# Substitutions in a minibinder against a STAS domain

Target, a STAS domain-containing protein or one domain of it: MSQASLREGAAGELQLAGVLDYSSGPALREQGGRLIRASQAAELVVDCSAVERSSSVGISLLLAFIRDARKAGKVLSVRALPDDMREIAKVSSLLEILPLQE

Starting binder, 64 residues: MSEEESEEDRETTRRMLRFLSKMIKKSKKGKELSKKEIDALFMVLLYFEEKGNEKVVKAILPVL

Structure prediction before any mutation:
Amino acid sequence: MSQASLREGAAGELQLAGVLDYSSGPALREQGGRLIRASQAAELVVDCSAVERSSSVGISLLLAFIRDARKAGKVLSVRALPDDMREIAKVSSLLEILPLQE
Amino acid sequence: MSEEESEEDRETTRRMLRFLSKMIKKSKKGKELSKKEIDALFMVLLYFEEKGNEKVVKAILPVL
């Protein structure tokens, strides 16, 4: 089972990785807030290409990160949104308001 | 808490509540929810738990 992680590599590029579930969610939520506020970049991207498994927890985290960036006066977009998260957003009519970079 | 909600946050909330209403209606008609609809309800649950809206959280549980 891969450990979930979130880290900033290149300035403004946050990599989300691993299995996103209820056990890893809270720590990632807190870490994301810290990284977003501390980042030197005004435009942020969360790259999901290394996410192995996700669901409602994953999309919930992304929504929280988008909100955190907005509060910090920054713009956050999402790259490589996994299919399962995309389907959740689609079925709940959230997809068109998500800031996707594709 | 004491901070005002953004317009974008209100739009997200409105869409989630509209979706919840649709799922409540579907459930009352005796129709089964798809896996993705259930997953989306869990997303809504987590969103409103973070906002501290216990009333909405409690409205979701019977549908699940």
């Amino acid at each position: 089972m891969s450990q979930a992680s979130l880290r900033e590599g290149a300035a403004g590029e946050l990599q989300l990785a691993g299995v996103l579930d209820y056990s890893s969610g809270p720590a990632l939520r807190e870490q994301g807030g810290r990284l977003i506020r501390a980042s030197q970049a005004a435009e942020l991207v969360v790259d999901c290409s290394a996410v192995e498994r996700s669901s409602s927890v994953g999309i919930s985290l992304l929504l929280a990160f988008i909100r955190d960036a907005r509060k910090a006066g920054k713009v956050l977009s999402v790259r490589a949104l996994p299919d399962d998260m995309r389907e959740i957003a689609k079925v709940s009519s959230l997809l068109e308001i998500l800031p996707l970079q594709e | 808490m004491s901070e005002e909600e953004s317009e974008e946050d209100r739009e997200t909330t409105r869409r989630m509540l509209r979706f919840l209403s649709k799922m409540i209606k579907k459930s009352k008609k005796g129709k089964e929810l798809s896996k993705k609809e259930i997953d989306a309800l869990f997303m809504v649950l987590l969103y409103f738990e973070e906002k501290g809206n216990e009333k909405v959280v409690k409205a979701i549980l019977p549908v699940l």

The site lay mostly on target helices. It combined nonpolar residues (I59, L63, I88, V91, L94, I97), several serines and Y22 with the charged side chains of R29, R67, R70, E87 and E96. The binder met it with two helices and an N-terminal loop. All structures and outcomes here were computed, so statements about binding are a model's predictions and not measurements. Each mutant was made from the working design, the best one up to that point, and compared with it.

## The binder's helices over the nonpolar patch

The first mutant was E11M, in helix 1, where the glutamate had rested against target I97. Predicted affinity fell sharply, and the model could no longer place the binder reliably. Methionine might seem a natural partner for isoleucine, and the old contact did not explain the loss. The charge at this position may have helped keep the helix properly oriented.

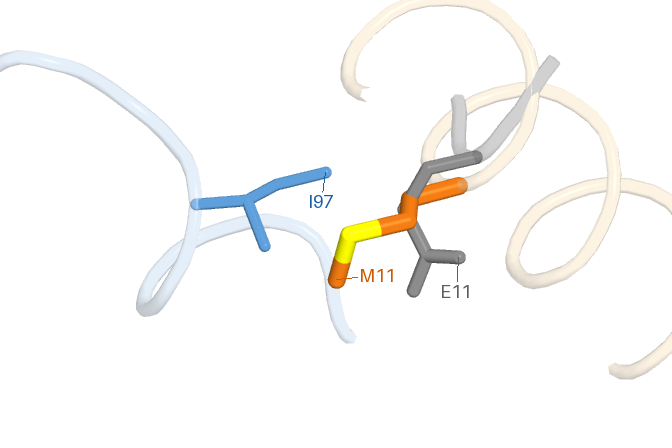
E11M beside target I97, with the old side chain in gray, the new one in orange and target residues in blue. Here and below, any dashes link polar atoms that lie close in one sampled model; only those that persist from model to model count as bonds in the text.

R15K/D39N/M43Y changed both helices. Binder R15 had hydrogen-bonded to the backbone of target S93, lain against L94, E96 and I97, and formed a salt bridge with E96. In helix 2, D39 had touched target I88, and M43 had sat among I59, L63, I88 and L94. The mutant was a much poorer predicted binder, with no dependable docking arrangement. A rigid, hydroxyl-bearing ring could have crowded the pocket around position 43, but the three effects could not be separated.

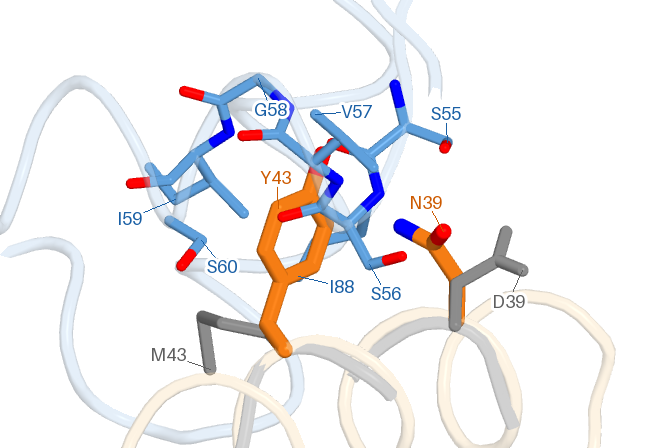
M43Y and D39N laid onto the earlier design's pose, near target residues S55 to S60 and I88.

M43S changed only the methionine that had reached target I59, L63, I88 and L94. Predicted affinity was far lower, and the binder's position became uncertain. Serine is short and polar, so it probably left bare the nonpolar pocket that the long, flexible methionine had filled.

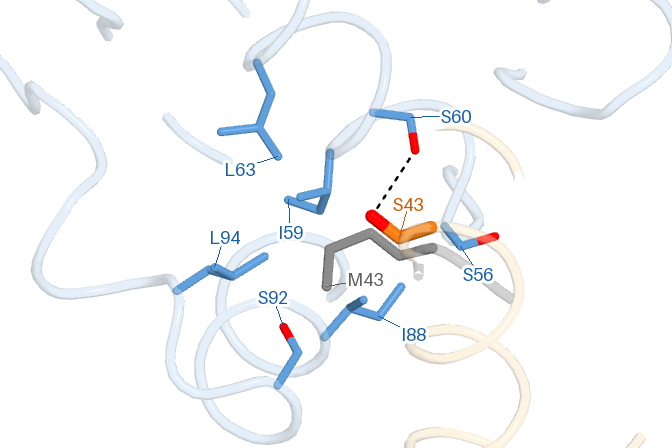
M43S among target residues including I59, L63, I88 and L94.

R15F put an aromatic ring in place of the arginine that had spanned target S93, L94, E96 and I97. This was a far poorer predicted binder, for which no trustworthy complex emerged. The polar bonds could no longer form, but shape may have mattered more, since a broad, stiff ring might not fit where a slender chain had lain. The starting sequence remained the working design.

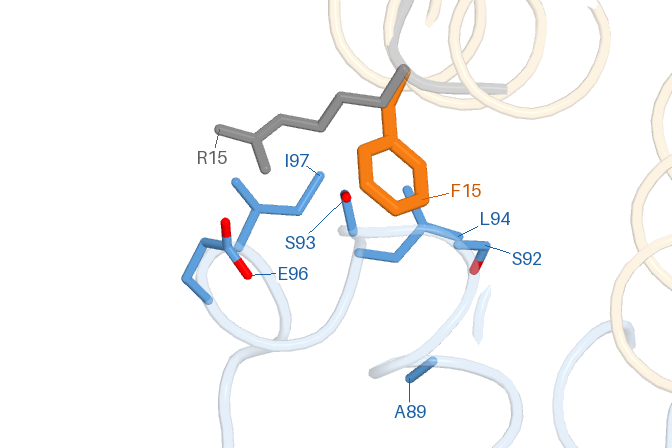
R15F laid onto the earlier design's pose, near target S92, S93, L94, E96 and I97.

## The N-terminal loop and helix 1

E3S replaced a loop glutamate that had formed a salt bridge with target K71. Predicted affinity was essentially unchanged, and the substitution was not kept. The serine made no lasting contact with the target. An exposed ion pair on a mobile terminus competes with water, so the bridge had probably contributed little.

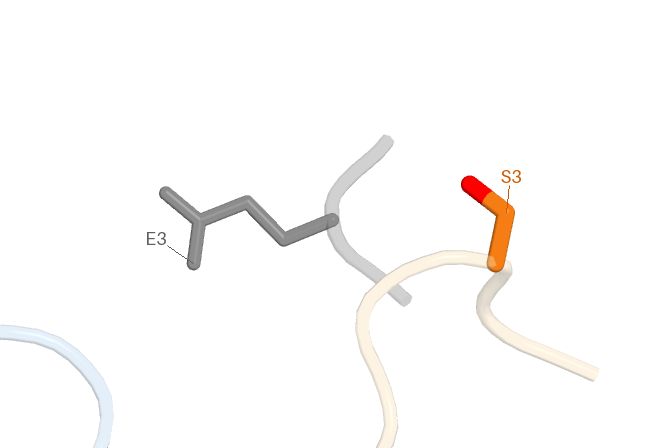
E3S with the old binder laid onto the new pose and no target residue near enough to draw.

D9E/R15D/F19L altered three positions along helix 1. Binder D9 had touched target R67, R15 had covered S93, L94, E96 and I97, and F19 had lain on V91 and S92. Predicted affinity dropped steeply, and the model settled on no reliable binding mode. Aspartate at position 15 may have repelled target E96, and leucine may have covered less surface than phenylalanine, though neither was tested alone.

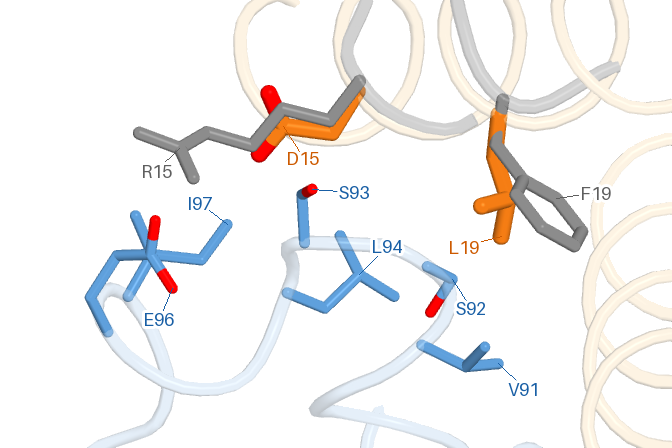
R15D and F19L laid onto the earlier design's pose, near target V91 to L94, E96 and I97.

E4N removed a negative charge from a loop position that had made no persistent contact with the target. The mutant was a better predicted binder and became the working design. The asparagine also stayed clear of the target, so contacts did not account for the gain. Thinning out the acidic run at the N-terminus may have acted indirectly.

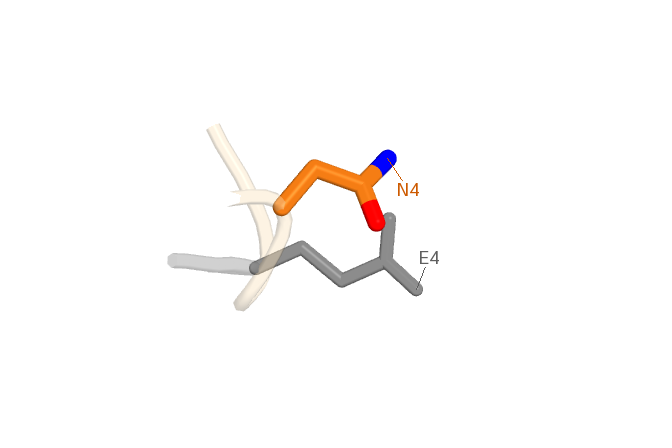
E4N, with no target residue close enough to be drawn.

F19Y added a hydroxyl to the ring that had rested on target V91 and S92. Predicted affinity was much lower, and the docking became unreliable. The size of the loss from one added oxygen suggested a close fit, in which the hydroxyl either clashed or was shielded from water without finding a hydrogen-bond partner.

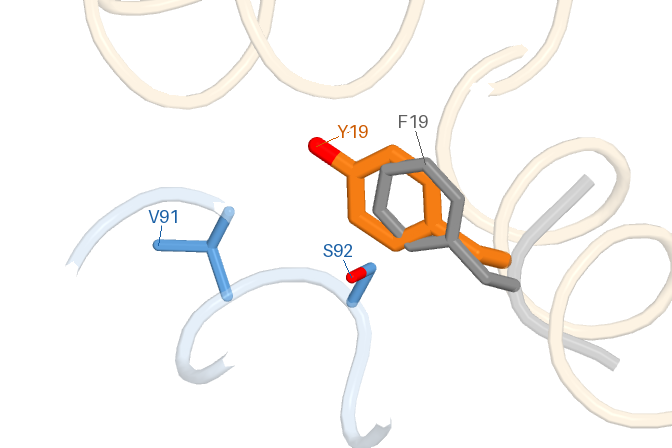
F19Y beside target V91 and S92.

S6N enlarged a loop serine that had leaned against target R70. Predicted affinity fell. The asparagine only grazed R70, while binder M43 picked up a contact with target S56. The smaller serine may have let the loop sit closer to the arginine, and the E4N design stayed in place.

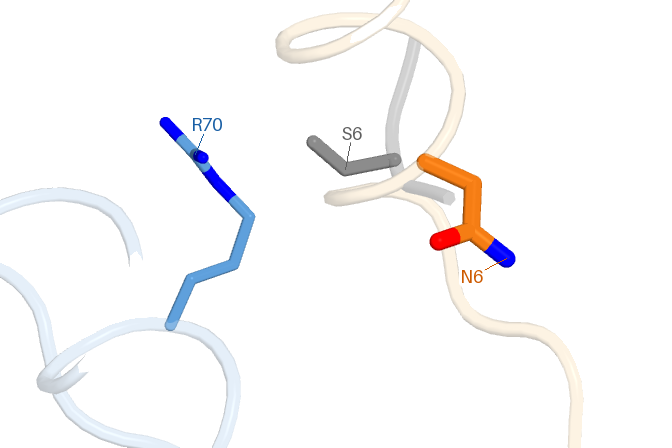
S6N next to target R70.

## Across the site and around its rim

R15H/M16F/D39Y brought rings into three interface positions. Binder R15 had bonded to target S93 and E96 and touched L94 and I97, while M16 had also touched L94. D39 had lain against target I88 and made a backbone hydrogen bond with S56. The result was a far poorer predicted binder that the model could not dock with any certainty. The added bulk may have held the helices off the surface, but no single substitution could be blamed.

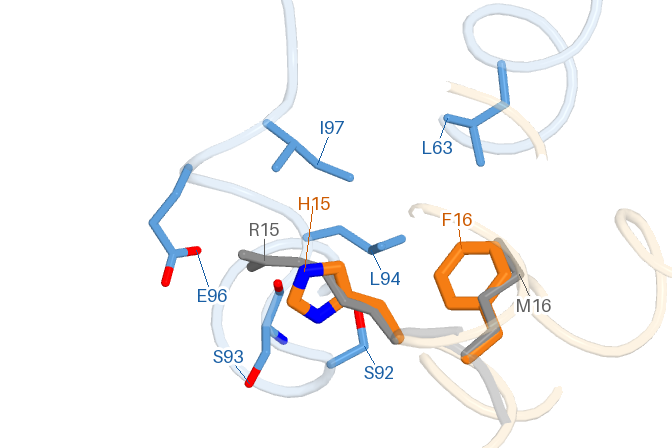
R15H and M16F laid onto the earlier design's pose, near target L63, S92 to L94, E96 and I97.

F42Y added a hydroxyl to a helix 2 ring that had only brushed target S56. Predicted affinity rose, and the substitution joined E4N in the working design. The tyrosine lightly touched both Y22 and S56 of the target, and binder E50 gained a contact with R29. The same chemical change had been costly at position 19, but at this loosely engaged edge the hydroxyl probably had room and access to water. Such light contacts explained the gain only in part.

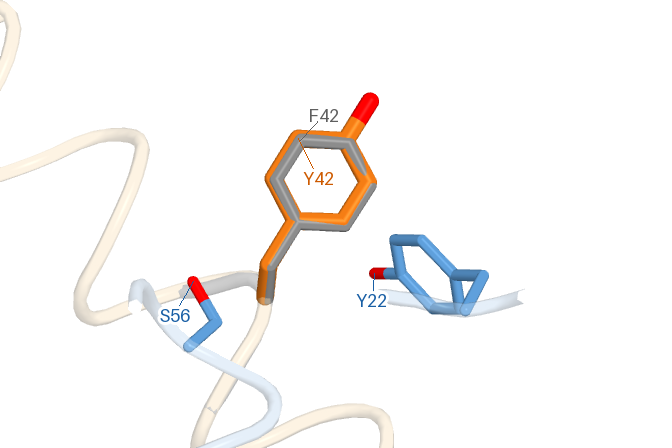
F42Y near target Y22 and S56.

E8Y replaced a helix 1 glutamate that had lain against target R70 and formed a salt bridge with it. Predicted affinity held about level, so E8 was retained. The tyrosine touched target I66, R70 and I97 and hydrogen-bonded to the I97 backbone. Elsewhere, binder S6 lost its contact with R70, and E50 its contact with R29. The new interactions seemed only to offset these losses and the missing salt bridge.

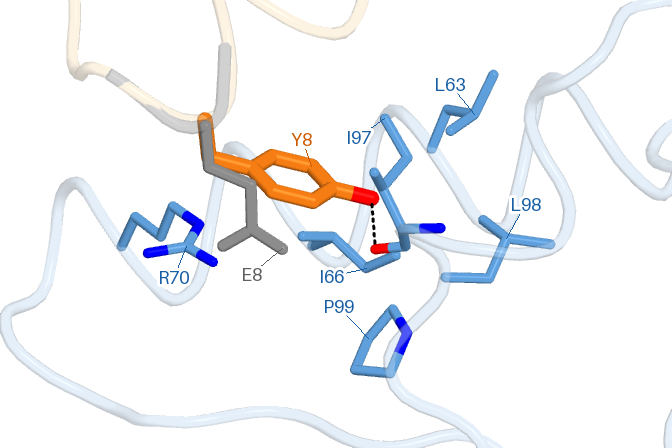
E8Y among target residues including I66, R70 and I97.

E37Q neutralized a helix 2 glutamate that had made only glancing contact with target V91. This mutant was a poorer predicted binder and was set aside. The glutamine skimmed V91 in the same way, but binder E8 and E50 lost close contact with target R70 and R29, respectively. Nothing local explained the decline. The charge may have helped hold the binder's own helices in position.

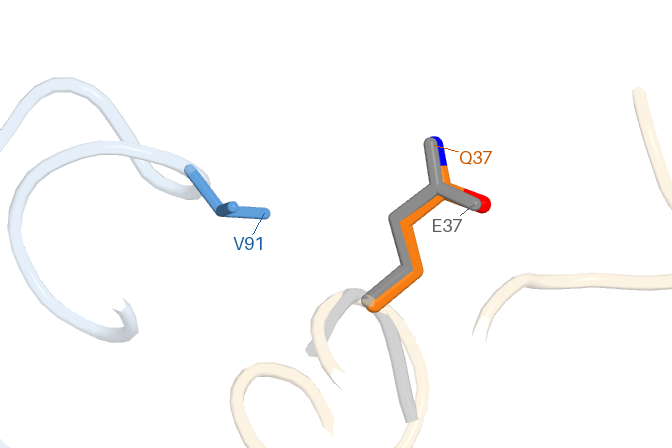
E37Q near target V91.

## The serine-lined stretch and the patch around L94

E32K/D39Q/L46T combined a charge reversal in a loop with two substitutions in helix 2. Binder E32 had stayed away from the target, D39 had touched I88 and made the backbone hydrogen bond with S56, and L46 had lain against Y22, V57 and S60. Predicted affinity was higher, and all three substitutions entered the working design.

K32 remained off the target, Q39 kept only the I88 contact, and T46 kept only S60. Binder D9 and E50 also lost close contact with target R67 and R29, respectively. The thinner set of contacts did not explain the improvement. Removing an acidic group near nonpolar I88, or placing a small polar residue by S60, could have helped, but none of the three was tested separately.

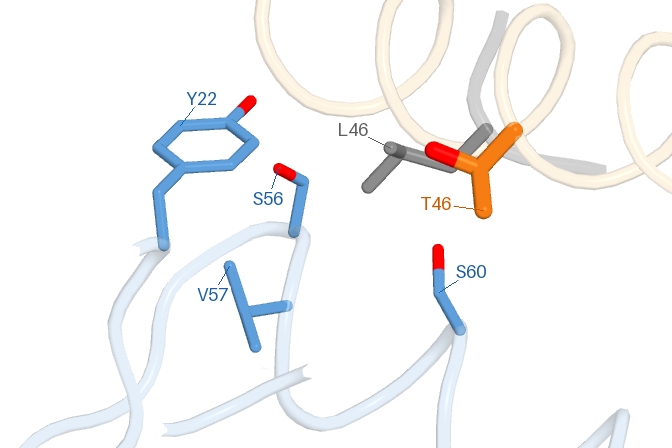
L46T near target Y22, S56, V57 and S60.

Y42R exchanged the tyrosine that had brushed target Y22 and S56 for a long, positively charged side chain. Predicted affinity hardly moved, and tyrosine was kept. The arginine grazed Y22, S56 and S60, while binder R15 lay less closely against E96. Since both tyrosine and arginine served here, this edge seemed to suit a large side chain with a polar tip, aromatic or not.

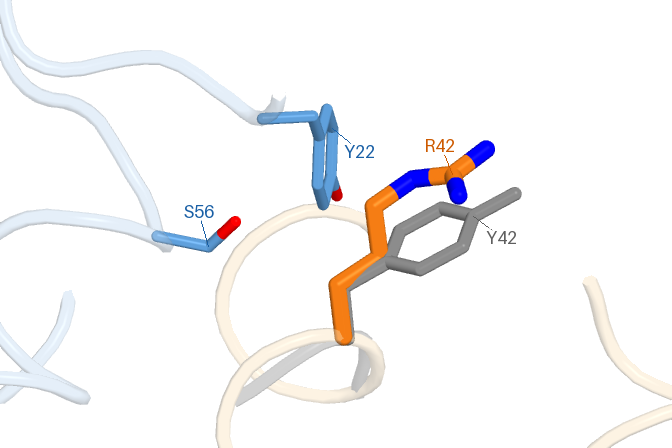
Y42R near target Y22 and S56.

R15V shortened the arginine that had hydrogen-bonded to target S93, paired with E96 and touched L94 and I97. The mutant was about as good a predicted binder as the working design, which kept its arginine. Valine made neither polar bond but fitted against S93, L94 and I97, so compact nonpolar contact apparently could stand in for them. This pointed to shape as the likelier problem with R15F, although that mutant had been made on an earlier background.

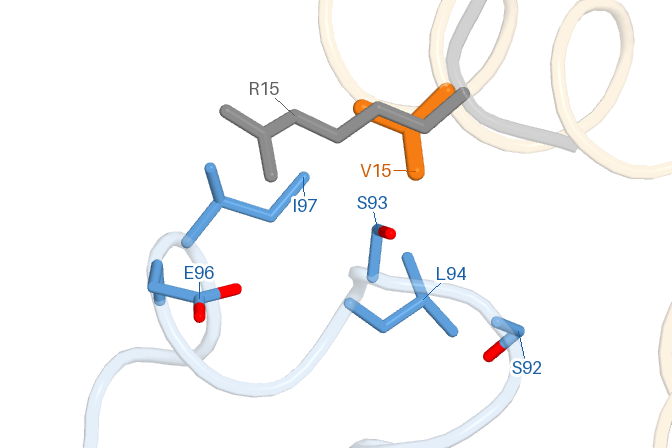
R15V among target S92, S93, L94, E96 and I97.

## The assembled interface

The best design overall carried E4N/E32K/D39Q/F42Y/L46T. It was a far better predicted binder than the starting sequence, and its interface was modelled with confidence.

Final binder: MSENESEEDRETTRRMLRFLSKMIKKSKKGKKLSKKEIQALYMVLTYFEEKGNEKVVKAILPVL

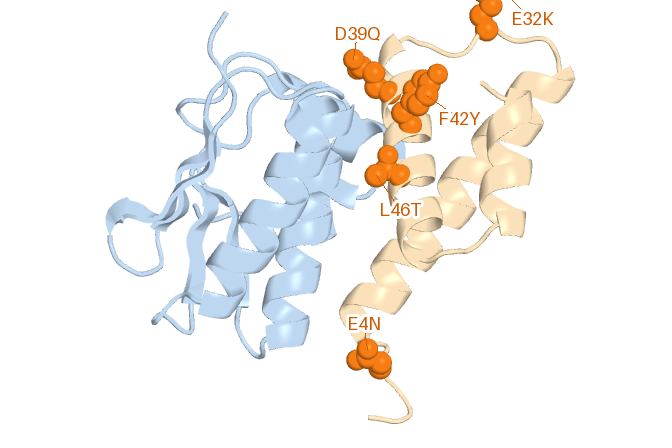
The whole final complex, with the target in pale blue, the binder in pale orange and side chains that differ from the start as orange spheres.

## What the predictions favored for this target

The predictions favored keeping the nonpolar center intact. Binder M43 supplied a long, flexible side chain to target I59, L63, I88 and L94, M16 also covered L94, and F19 laid an unsubstituted ring on V91 and S92. Position 15 accepted arginine or compact valine against L94 and I97, while glutamate was preferred to methionine at position 11, beside I97.

Around this center the favored design was largely polar. Binder K36 touched target E87, Q39 touched I88, T46 touched S60 and Y47 touched R67. Acidic residues met the target's arginines, with E8 against R70, D9 forming a salt bridge to R70, and E50 bridging to R29 and R67. Position 42 did best with a polar-tipped tyrosine or arginine, and asparagine was favored at position 4 despite lying off the interface.

The clearest substitutions to avoid were M43S, F19Y, R15F and E11M, followed by S6N and E37Q. The combinations that brought rings into the center also fared badly. Extra contacts alone did not ensure higher predicted affinity, and the gains came from changes at the rim or beyond it that left the central side chains in place.